Side-chain replacements in a minibinder against a bacterial SRPBCC domain-containing protein

Target, a bacterial SRPBCC domain-containing protein: MEMTTDTHQVLSEVGRFRIDYEVFINAPVERTFRALVEEPHLYWTHTWSENPHSIILEPRIGGRFFEQFDESGNGVLYGTVEMILPPYRLRYSGNVGMLKAVHFIFDLELEEKDGGTLLREVTLAAGDVSQKMIANMLAGSAEVYEGKLKALLEGGQA

Starting minibinder, 86 residues: SEELRELKERLIEEAAKRKDFKLLIQLETGADVDDPYDIKDLHDFLEVRRAYPREDTPPEAKELIDRIIEIIQEEYLDDNGNLKDR

Co-folded model of the target and the binder:
């Protein structure tokens, strides 16, 4: 069957979405921010490998947020730090390693509240997006920040 | 294929039980079997999961991953690992 030009040059709709997430963490804002940028290996669960060698965020503009699969240096880039203002702001962007024409911006803001921290994450996405992506990413933010980061900081466990 | 769709659904159920949200994202963004780049994205991800498993990953999940990779390689990839025509 002859392939048409439409098959080779398919224009698809681009979409966009926004997810607002927040959680209160009963820990000082400085400690919360330090865990966020220095200890991703203790709370980050959105990994390509099930047993990553390392999960690192480089806390500076242009710094990488990435996973190494093993000692060889093979790995995946989740995103790049675009703005950082300790202990209150971290913004990074990328596509978490997907082979998909989509761009995510993750904008985190920490606010001192009642002796603890109100962590807000705004996720912006543009490109090849879907409704299932929204639901799964929101659930993932809750797992990472409420399920892991909050538990780490409030429980004192590593 | 129908087998691929069925196996993906079983792996989705397993991932949901373990709250493996990254795997869920990859399975559900690669669920469109008519988009070969969705399938290639899923294949790349699952190859990493196969290569670097946790000791406590259920044997059923490991078997599903292996079979899904095999089907993708047979139906979507050529002998060099490139996407087949279309």
């Amino acid at each position: 069957m002859e392939m048409t030009t439409d098959t080779h040059q398919v224009l698809s709709e681009v979409g966009r979405f926004r997810i607002d997430y927040e959680v209160f963490i009963n820990a000082p804002v400085e400690r919360t921010f330090r865990a966020l940028v220095e200890e991703p290996h203790l709370y980050w669960t959105h990994t390509w490998s099930e047993n990553p060698h390392s999960i690192i965020l480089e806390p500076r503009i242009g710094g990488r947020f990435f996973e190494q699969f093993d000692e060889s240096g093979n790995g995946v880039l989740y995103g790049t730090v675009e703005m950082i203002l300790p202990p209150y702001r971290l913004r990074y962007s990328g596509n978490v390693g997907m082979l998909k024409a989509v761009h995510f911006i993750f904008d985190l803001e920490l606010e001192e509240k009642d002796g603890g921290t109100l962590l807000r994450e705004v996720t912006l996405a543009a490109g090849d997006v879907s409704q299932k992506m929204i639901a799964n990413m929101l659930a993932g933010s809750a797992e990472v920040y409420e399920g892991k980061l909050k538990a780490l900081l409030e429980g004192g466990q590593a | 294929s129908e087998e691929l769709r069925e196996l993906k659904e079983r792996l989705i159920e397993e991932a949901a039980k373990r709250k493996d949200f990254k795997l869920l994202i990859q399975l559900e963004t690669g669920a469109d079997v008519d988009d070969p780049y969705d399938i290639k994205d899923l294949h790349d991800f699952l190859e990493v999961r196969r290569a670097y498993p946790r000791e406590d990953t259920p044997p059923e999940a490991k078997e599903l991953i292996d079979r899904i990779i095999e089907i993708i390689q047979e139906e979507y990839l050529d002998d060099n690992g490139n996407l087949k025509d279309r």

The site on the target has three parts: the H46 to N51 loop with nearby F69 and D70, the V96 to K100 loop, and a helical face running from K132 to E143. The binder's second helix lies mainly against that face, while its third helix meets both loops. All structures and binding outcomes here are computed predictions, and none comes from an experiment.

Each design is made from, and compared with, the best one so far, which I call the template.

1. With D41A+Y52D, the modelled interface deteriorates sharply. In the template, binder D41 rests against target M98 and L99 and hydrogen-bonds to the L99 backbone. Binder Y52 lies against target S49, F69 and D70, with hydrogen bonds to D70 and the loop backbone. The variant has no reliable placement on the target. Putting a short acid beside target D70 could cost packing and add repulsion, but the two replacements cannot be separated here.

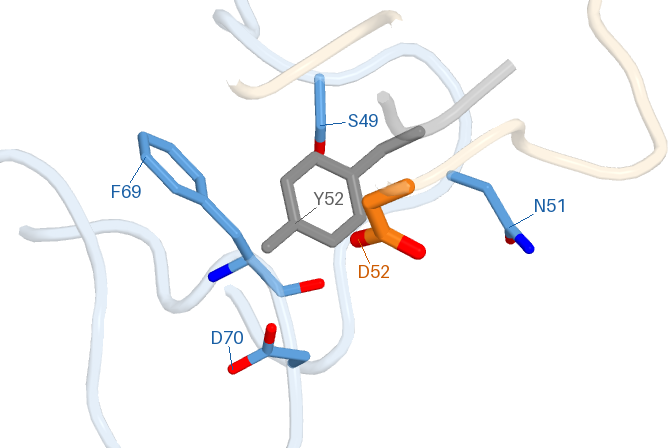
Y52D laid onto the template's pose near target S49, N51, F69 and D70, with the old side chain gray, the new one orange and target residues blue. The close-ups each come from a single predicted structure, whose polar contacts are dashed; the text goes by what most predictions agree on, which may be fewer bonds.

2. F21Y+Y52H makes the modelled interface deteriorate. Binder H52 keeps the tyrosine's packing partners but loses the hydrogen bonds to target D70 and N51. The binder shifts, and its Y21 makes no lasting contact where F21 touched target A139, G140 and E143. Either replacement could be behind the movement, and neither is kept.

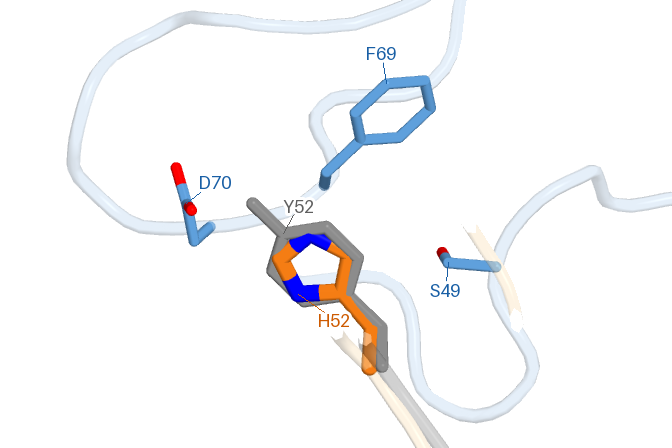
Y52H beside target S49, F69 and D70.

3. K40V+F45W causes a large deterioration of the modelled interface. Binder K40 normally leans on target L99, and binder F45 on target W48, but no dependable pose emerges for this design. Tryptophan may be too bulky here, while valine is shorter than lysine and less suited to a helix.

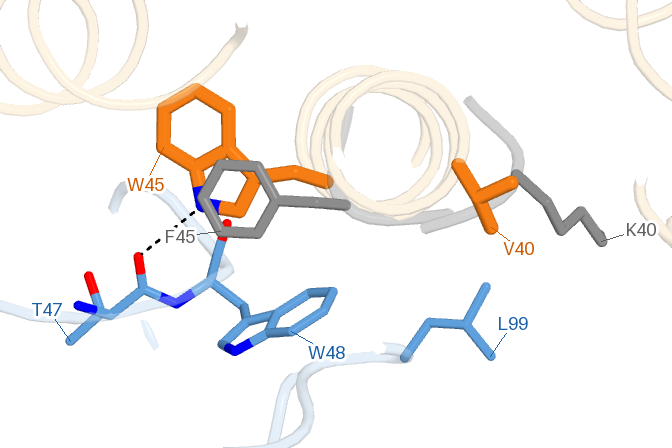
F45W and K40V with target T47, W48 and L99.

4. With F21Y alone, the modelled interface improves, and this design becomes the template. The ring still lies on target A139, G140 and E143, so the contacts do not explain the gain, though a hydroxyl may suit the polar edge of that patch. The result also suggests that Y52H was the liability in design 2.

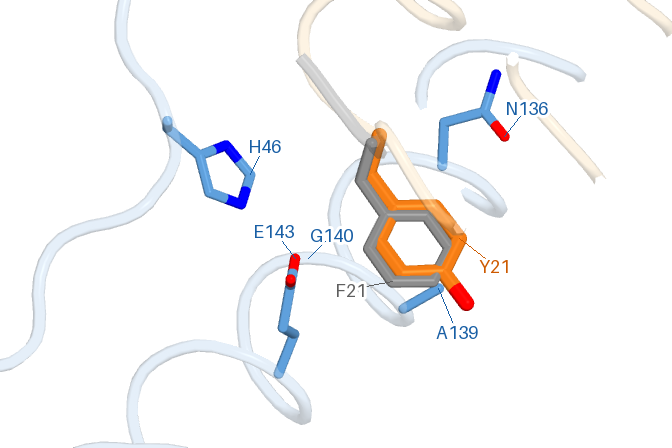
F21Y among target H46, N136, A139, G140 and E143.

5. Under L24R+I25L+D35G+R54K, the modelled interface deteriorates. Binder L25 touches target M133 and N136, whereas I25 touched N136 and M137. Contacts at the other replaced positions are unchanged. Elsewhere, binder Y21 loses target G140, and binder R49 loses its salt bridge to target E50. Leucine's different branching may unsettle the second helix, although it is not tested alone.

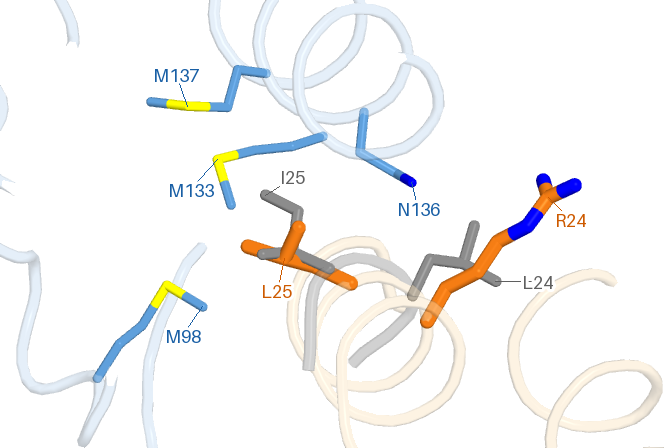
I25L and L24R near target M98, M133, N136 and M137.

6. Y21Q+E28Q+R49S+P53H is next, and the modelled interface deteriorates severely. No trustworthy pose remains. In the template, binder R49 hydrogen-bonds to the backbone of target T47 and W48 and pairs with E50, which serine is probably too short to reproduce. The design also removes the binder's ring at 21 and alters E28, a hydrogen-bond partner of target N136, so several losses may add up. Binder P53 only grazed the target.

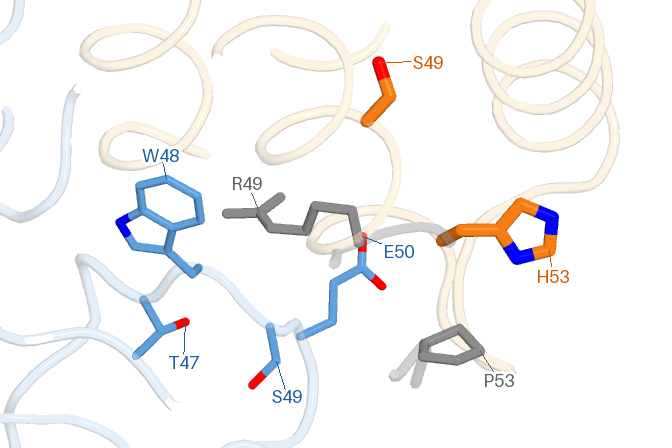
R49S and P53H laid onto the template's pose, with target T47, W48, S49 and E50.

7. F45Y+R49S also brings a steep deterioration, leaving the modelled complex without a settled arrangement. The binder again gives up the arginine that grips the target loop, and it adds a hydroxyl to the ring that meets target W48. Sharing R49S with design 6 makes that replacement a suspect, but burying a polar group at binder position 45 could also hurt.

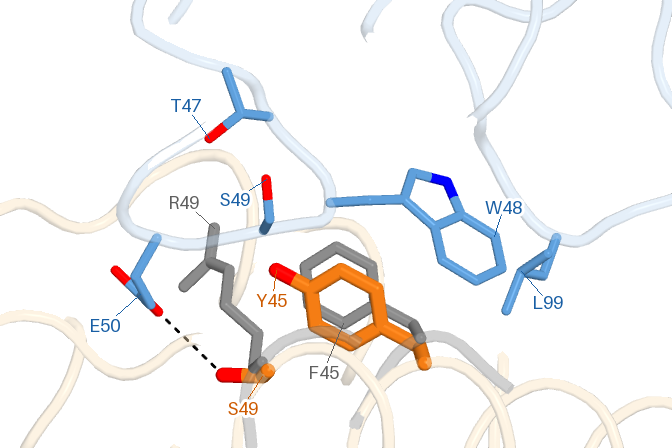
R49S and F45Y beside target T47, W48, S49, E50 and L99.

8. With Y21L+Q26L+E28V+R54K, the modelled interface deteriorates greatly. The binder moves, and its L21 reaches only target E143. Binder positions 26 and 28 lose their hold on target M98, K132 and N136, while K54 preserves the contacts with target E50. A new salt bridge from binder D32 to target K132 does not compensate. Simply making these positions aliphatic appears to be no substitute for shape and hydrogen bonding.

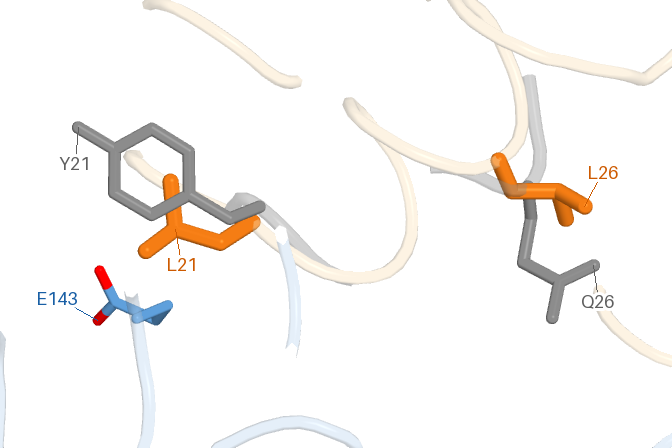
Y21L and Q26L with target E143, the old binder laid onto the new pose.

9. Y21S+V48E leads to a large deterioration of the modelled interface, with no credible pose. Serine cannot cover the stretch of target helix that binder Y21 spans. Binder V48 nestles against target W48, S49 and F69, where glutamate would put a charge beside two aromatic rings. Either change could account for the result.

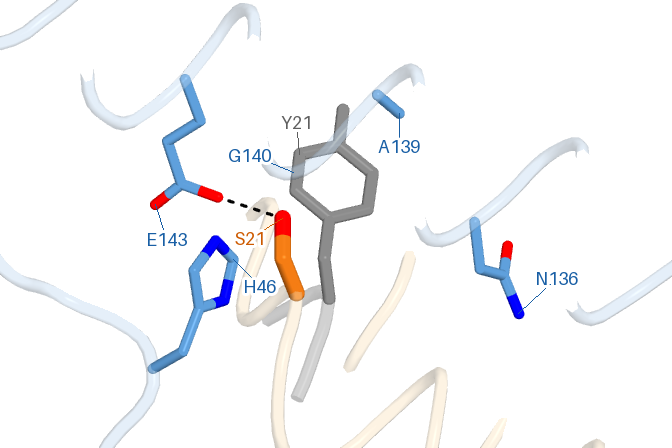
Y21S with target H46, N136, A139, G140 and E143.

10. Given K22M+R49Y, the modelled interface deteriorates. Binder M22 keeps target H46 and adds T47, and binder Q26 gains hydrogen bonds to the backbone of target G97 and L99. Binder Y49 stays against target E50 but lacks arginine's salt bridge and its hydrogen bonds to T47 and W48. Those losses seem to outweigh the gains.

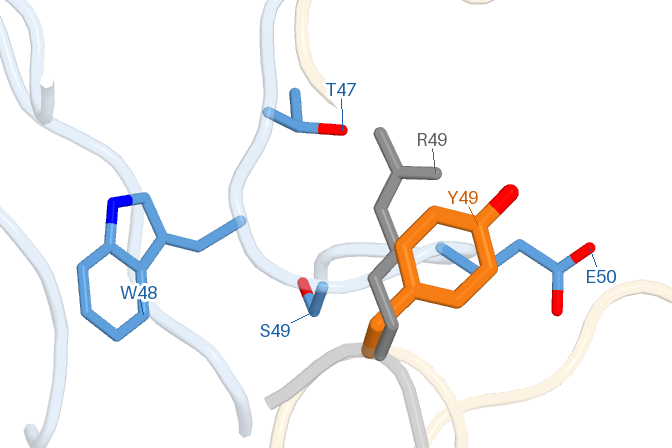
R49Y next to target T47, W48, S49 and E50.

11. R18A+Y21N produces a deterioration in the modelled interface. Binder R18 had only a marginal contact with target E50 in this template, and alanine has none to speak of. Binder N21 merely brushes the surface that tyrosine covered, and binder I25 loses target M137. The missing ring is the likelier cause.

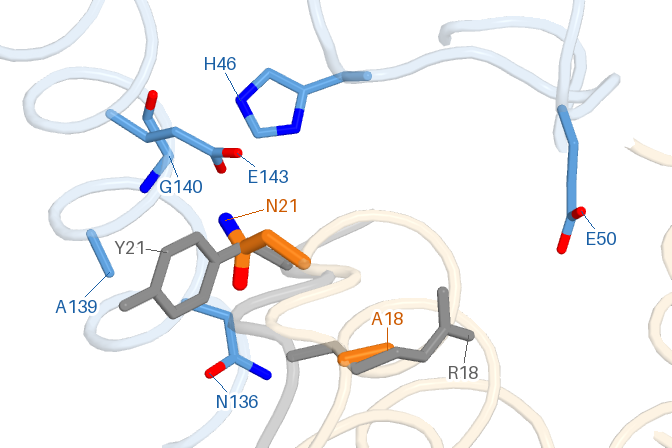
Y21N and R18A with target H46, E50, N136, A139, G140 and E143.

12. On its own, Y52M makes the modelled interface deteriorate drastically. The binder no longer finds a reliable position. Methionine is hydrophobic, but it offers neither a flat ring for target S49 and F69 nor a hydroxyl for target D70. Together with the aspartate and histidine variants, this suggests that the site favors tyrosine's combination of shape, reach and hydrogen bonding.

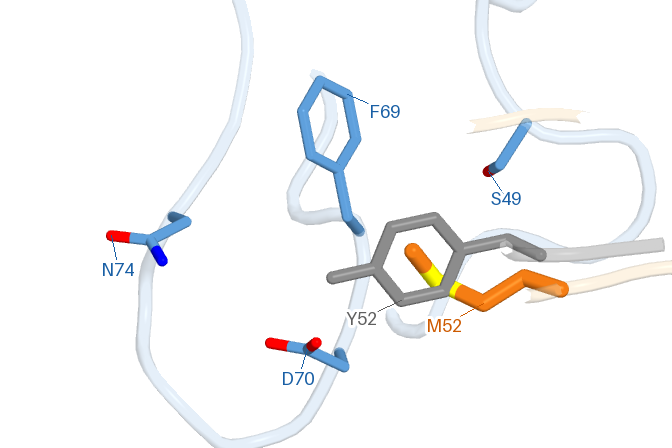
Y52M near target S49, F69, D70 and N74.

13. With Q26N+T29Q+A51K+P53A, the modelled interface improves, and all four join F21Y in the template. Where binder Q26 rested on target M98, the shorter N26 touches L99 and hydrogen-bonds to the backbone of G97 and L99. Binder Q29 keeps target M133 and also reaches K100, while binder K51 and A53 only skim the target. Elsewhere, binder Y21, K22 and I25 gain contacts with target H46, V96 and M98, respectively, though binder E28 loses its bond to target N136 and binder K40 leaves target L99. An amide well placed against the loop backbone is a plausible explanation, but no replacement is isolated.

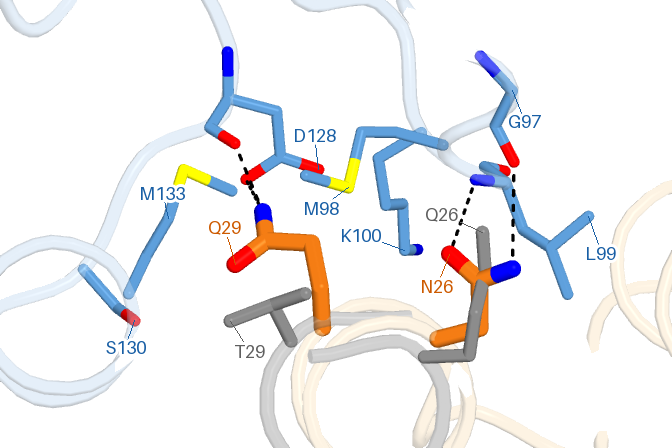
T29Q and Q26N among target G97, M98, L99, K100, D128, S130 and M133.

14. I25N+D41A leaves the modelled interface about level, so the template stays. Binder N25 keeps isoleucine's contacts with target M98 and N136 and adds a hydrogen bond to N136, as does binder E28. Binder A41 sits against target L99, which D41 hardly reaches in this template. The pair is tolerated, which points toward Y52D as the main problem in design 1, although the background differs.

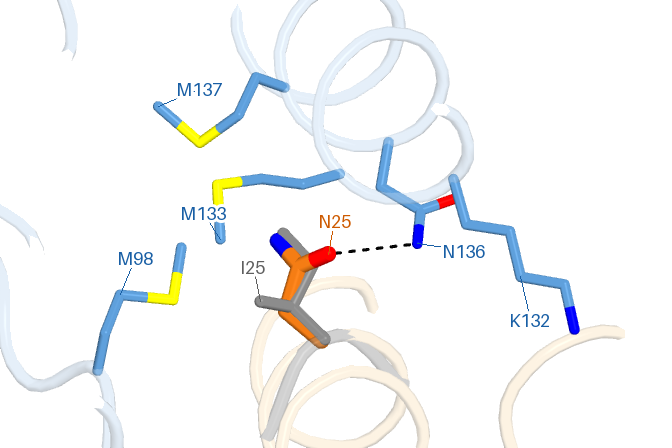
I25N with target M98, K132, M133, N136 and M137.

15. After N26Q+D38Y+L42N+V48K, the modelled interface deteriorates heavily, and no pose can be trusted. The design lengthens the binder amide that bonds to target G97 and L99, removes the acid paired with target K100, and makes a leucine at the edge of target L99 polar. As in design 9, it also puts a charge at binder position 48. The blame cannot be divided among them.

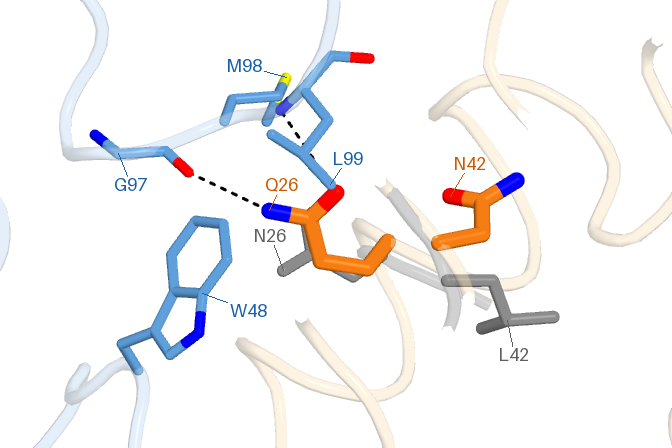
N26Q and L42N near target W48, G97, M98 and L99.

16. V48T by itself makes the modelled interface deteriorate. Threonine is close to valine in shape and touches the same target residues, W48, S49 and F69, and binder E28 even regains its bond to target N136. The likely cost is a hydroxyl in largely nonpolar surroundings, which also fits the glutamate and lysine variants.

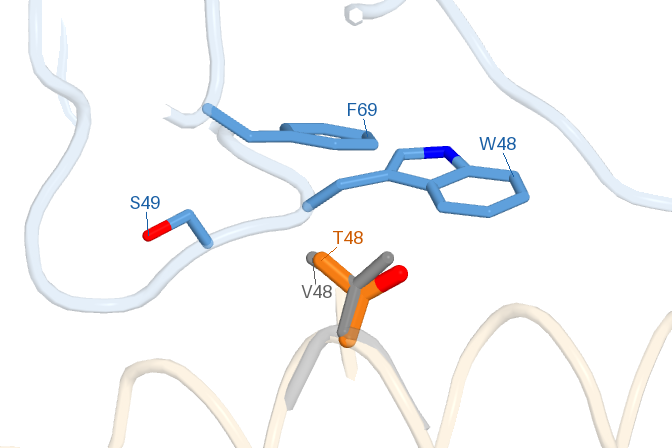
V48T against target W48, S49 and F69.

17. With K22M+D41A, the modelled interface improves, and both are kept. Binder K22 touched target H46 and hydrogen-bonded to the V96 backbone. M22 gives up that bond but contacts target H46, T47, W48 and M98, so its flexible, nonpolar chain spans both loops. Binder A41 again settles on target L99. Since D41A brought no net gain alongside I25N, methionine may be the larger contributor, with R49Y masking its benefit in design 10. Neither replacement is tested alone, however.

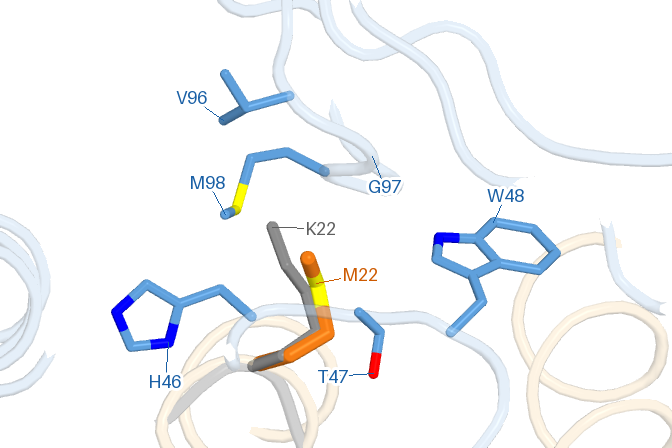
K22M among target H46, T47, W48, V96, G97 and M98.

The best design overall is design 17, which carries F21Y+K22M+Q26N+T29Q+D41A+A51K+P53A. Its interface is predicted with confidence and is greatly improved over that of the starting model.

Final sequence: SEELRELKERLIEEAAKRKDYMLLINLEQGADVDDPYDIKALHDFLEVRRKYAREDTPPEAKELIDRIIEIIQEEYLDDNGNLKDR

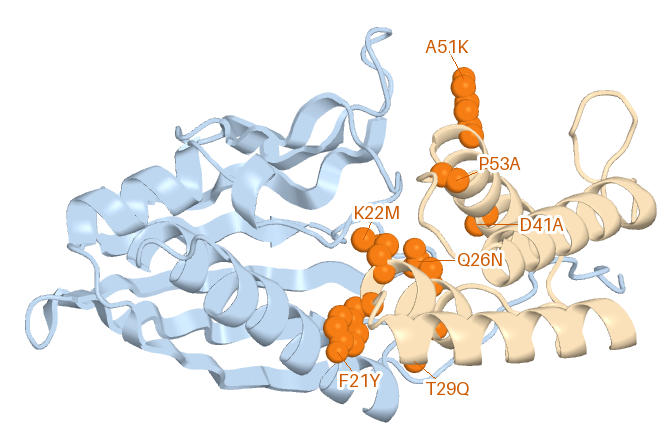
The whole final complex, with the target pale blue, the binder pale orange and side chains that differ from the start as orange spheres.

So what does this target want from a binder? On the binder's third helix, the predictions favor keeping the grip on the target's H46 to N51 loop. The clearest evidence is for tyrosine at 52, which meets target F69 and D70, and for nonpolar valine at 48, between target W48 and F69. Arginine at 49, bonding to the loop backbone, and phenylalanine at 45, against target W48, also look important, though they are only ever replaced in combination.

On the second helix, the predictions favor an aromatic ring at 21 over target A139, G140 and E143, with tyrosine ahead of phenylalanine. Grouped replacements support methionine at 22 between the target loops, asparagine at 26 against the backbone of target G97 and L99, and glutamine at 29 near target S130 and M133. Back on the third helix, a small alanine at 41 suffices beside target L99.

The changes to avoid, as far as the models show, are losing the ring at binder position 21, placing polar or charged groups at 48, giving up arginine's hydrogen bonds at 49, and trading away the tyrosine at 52. Enlarging F45 also looks risky.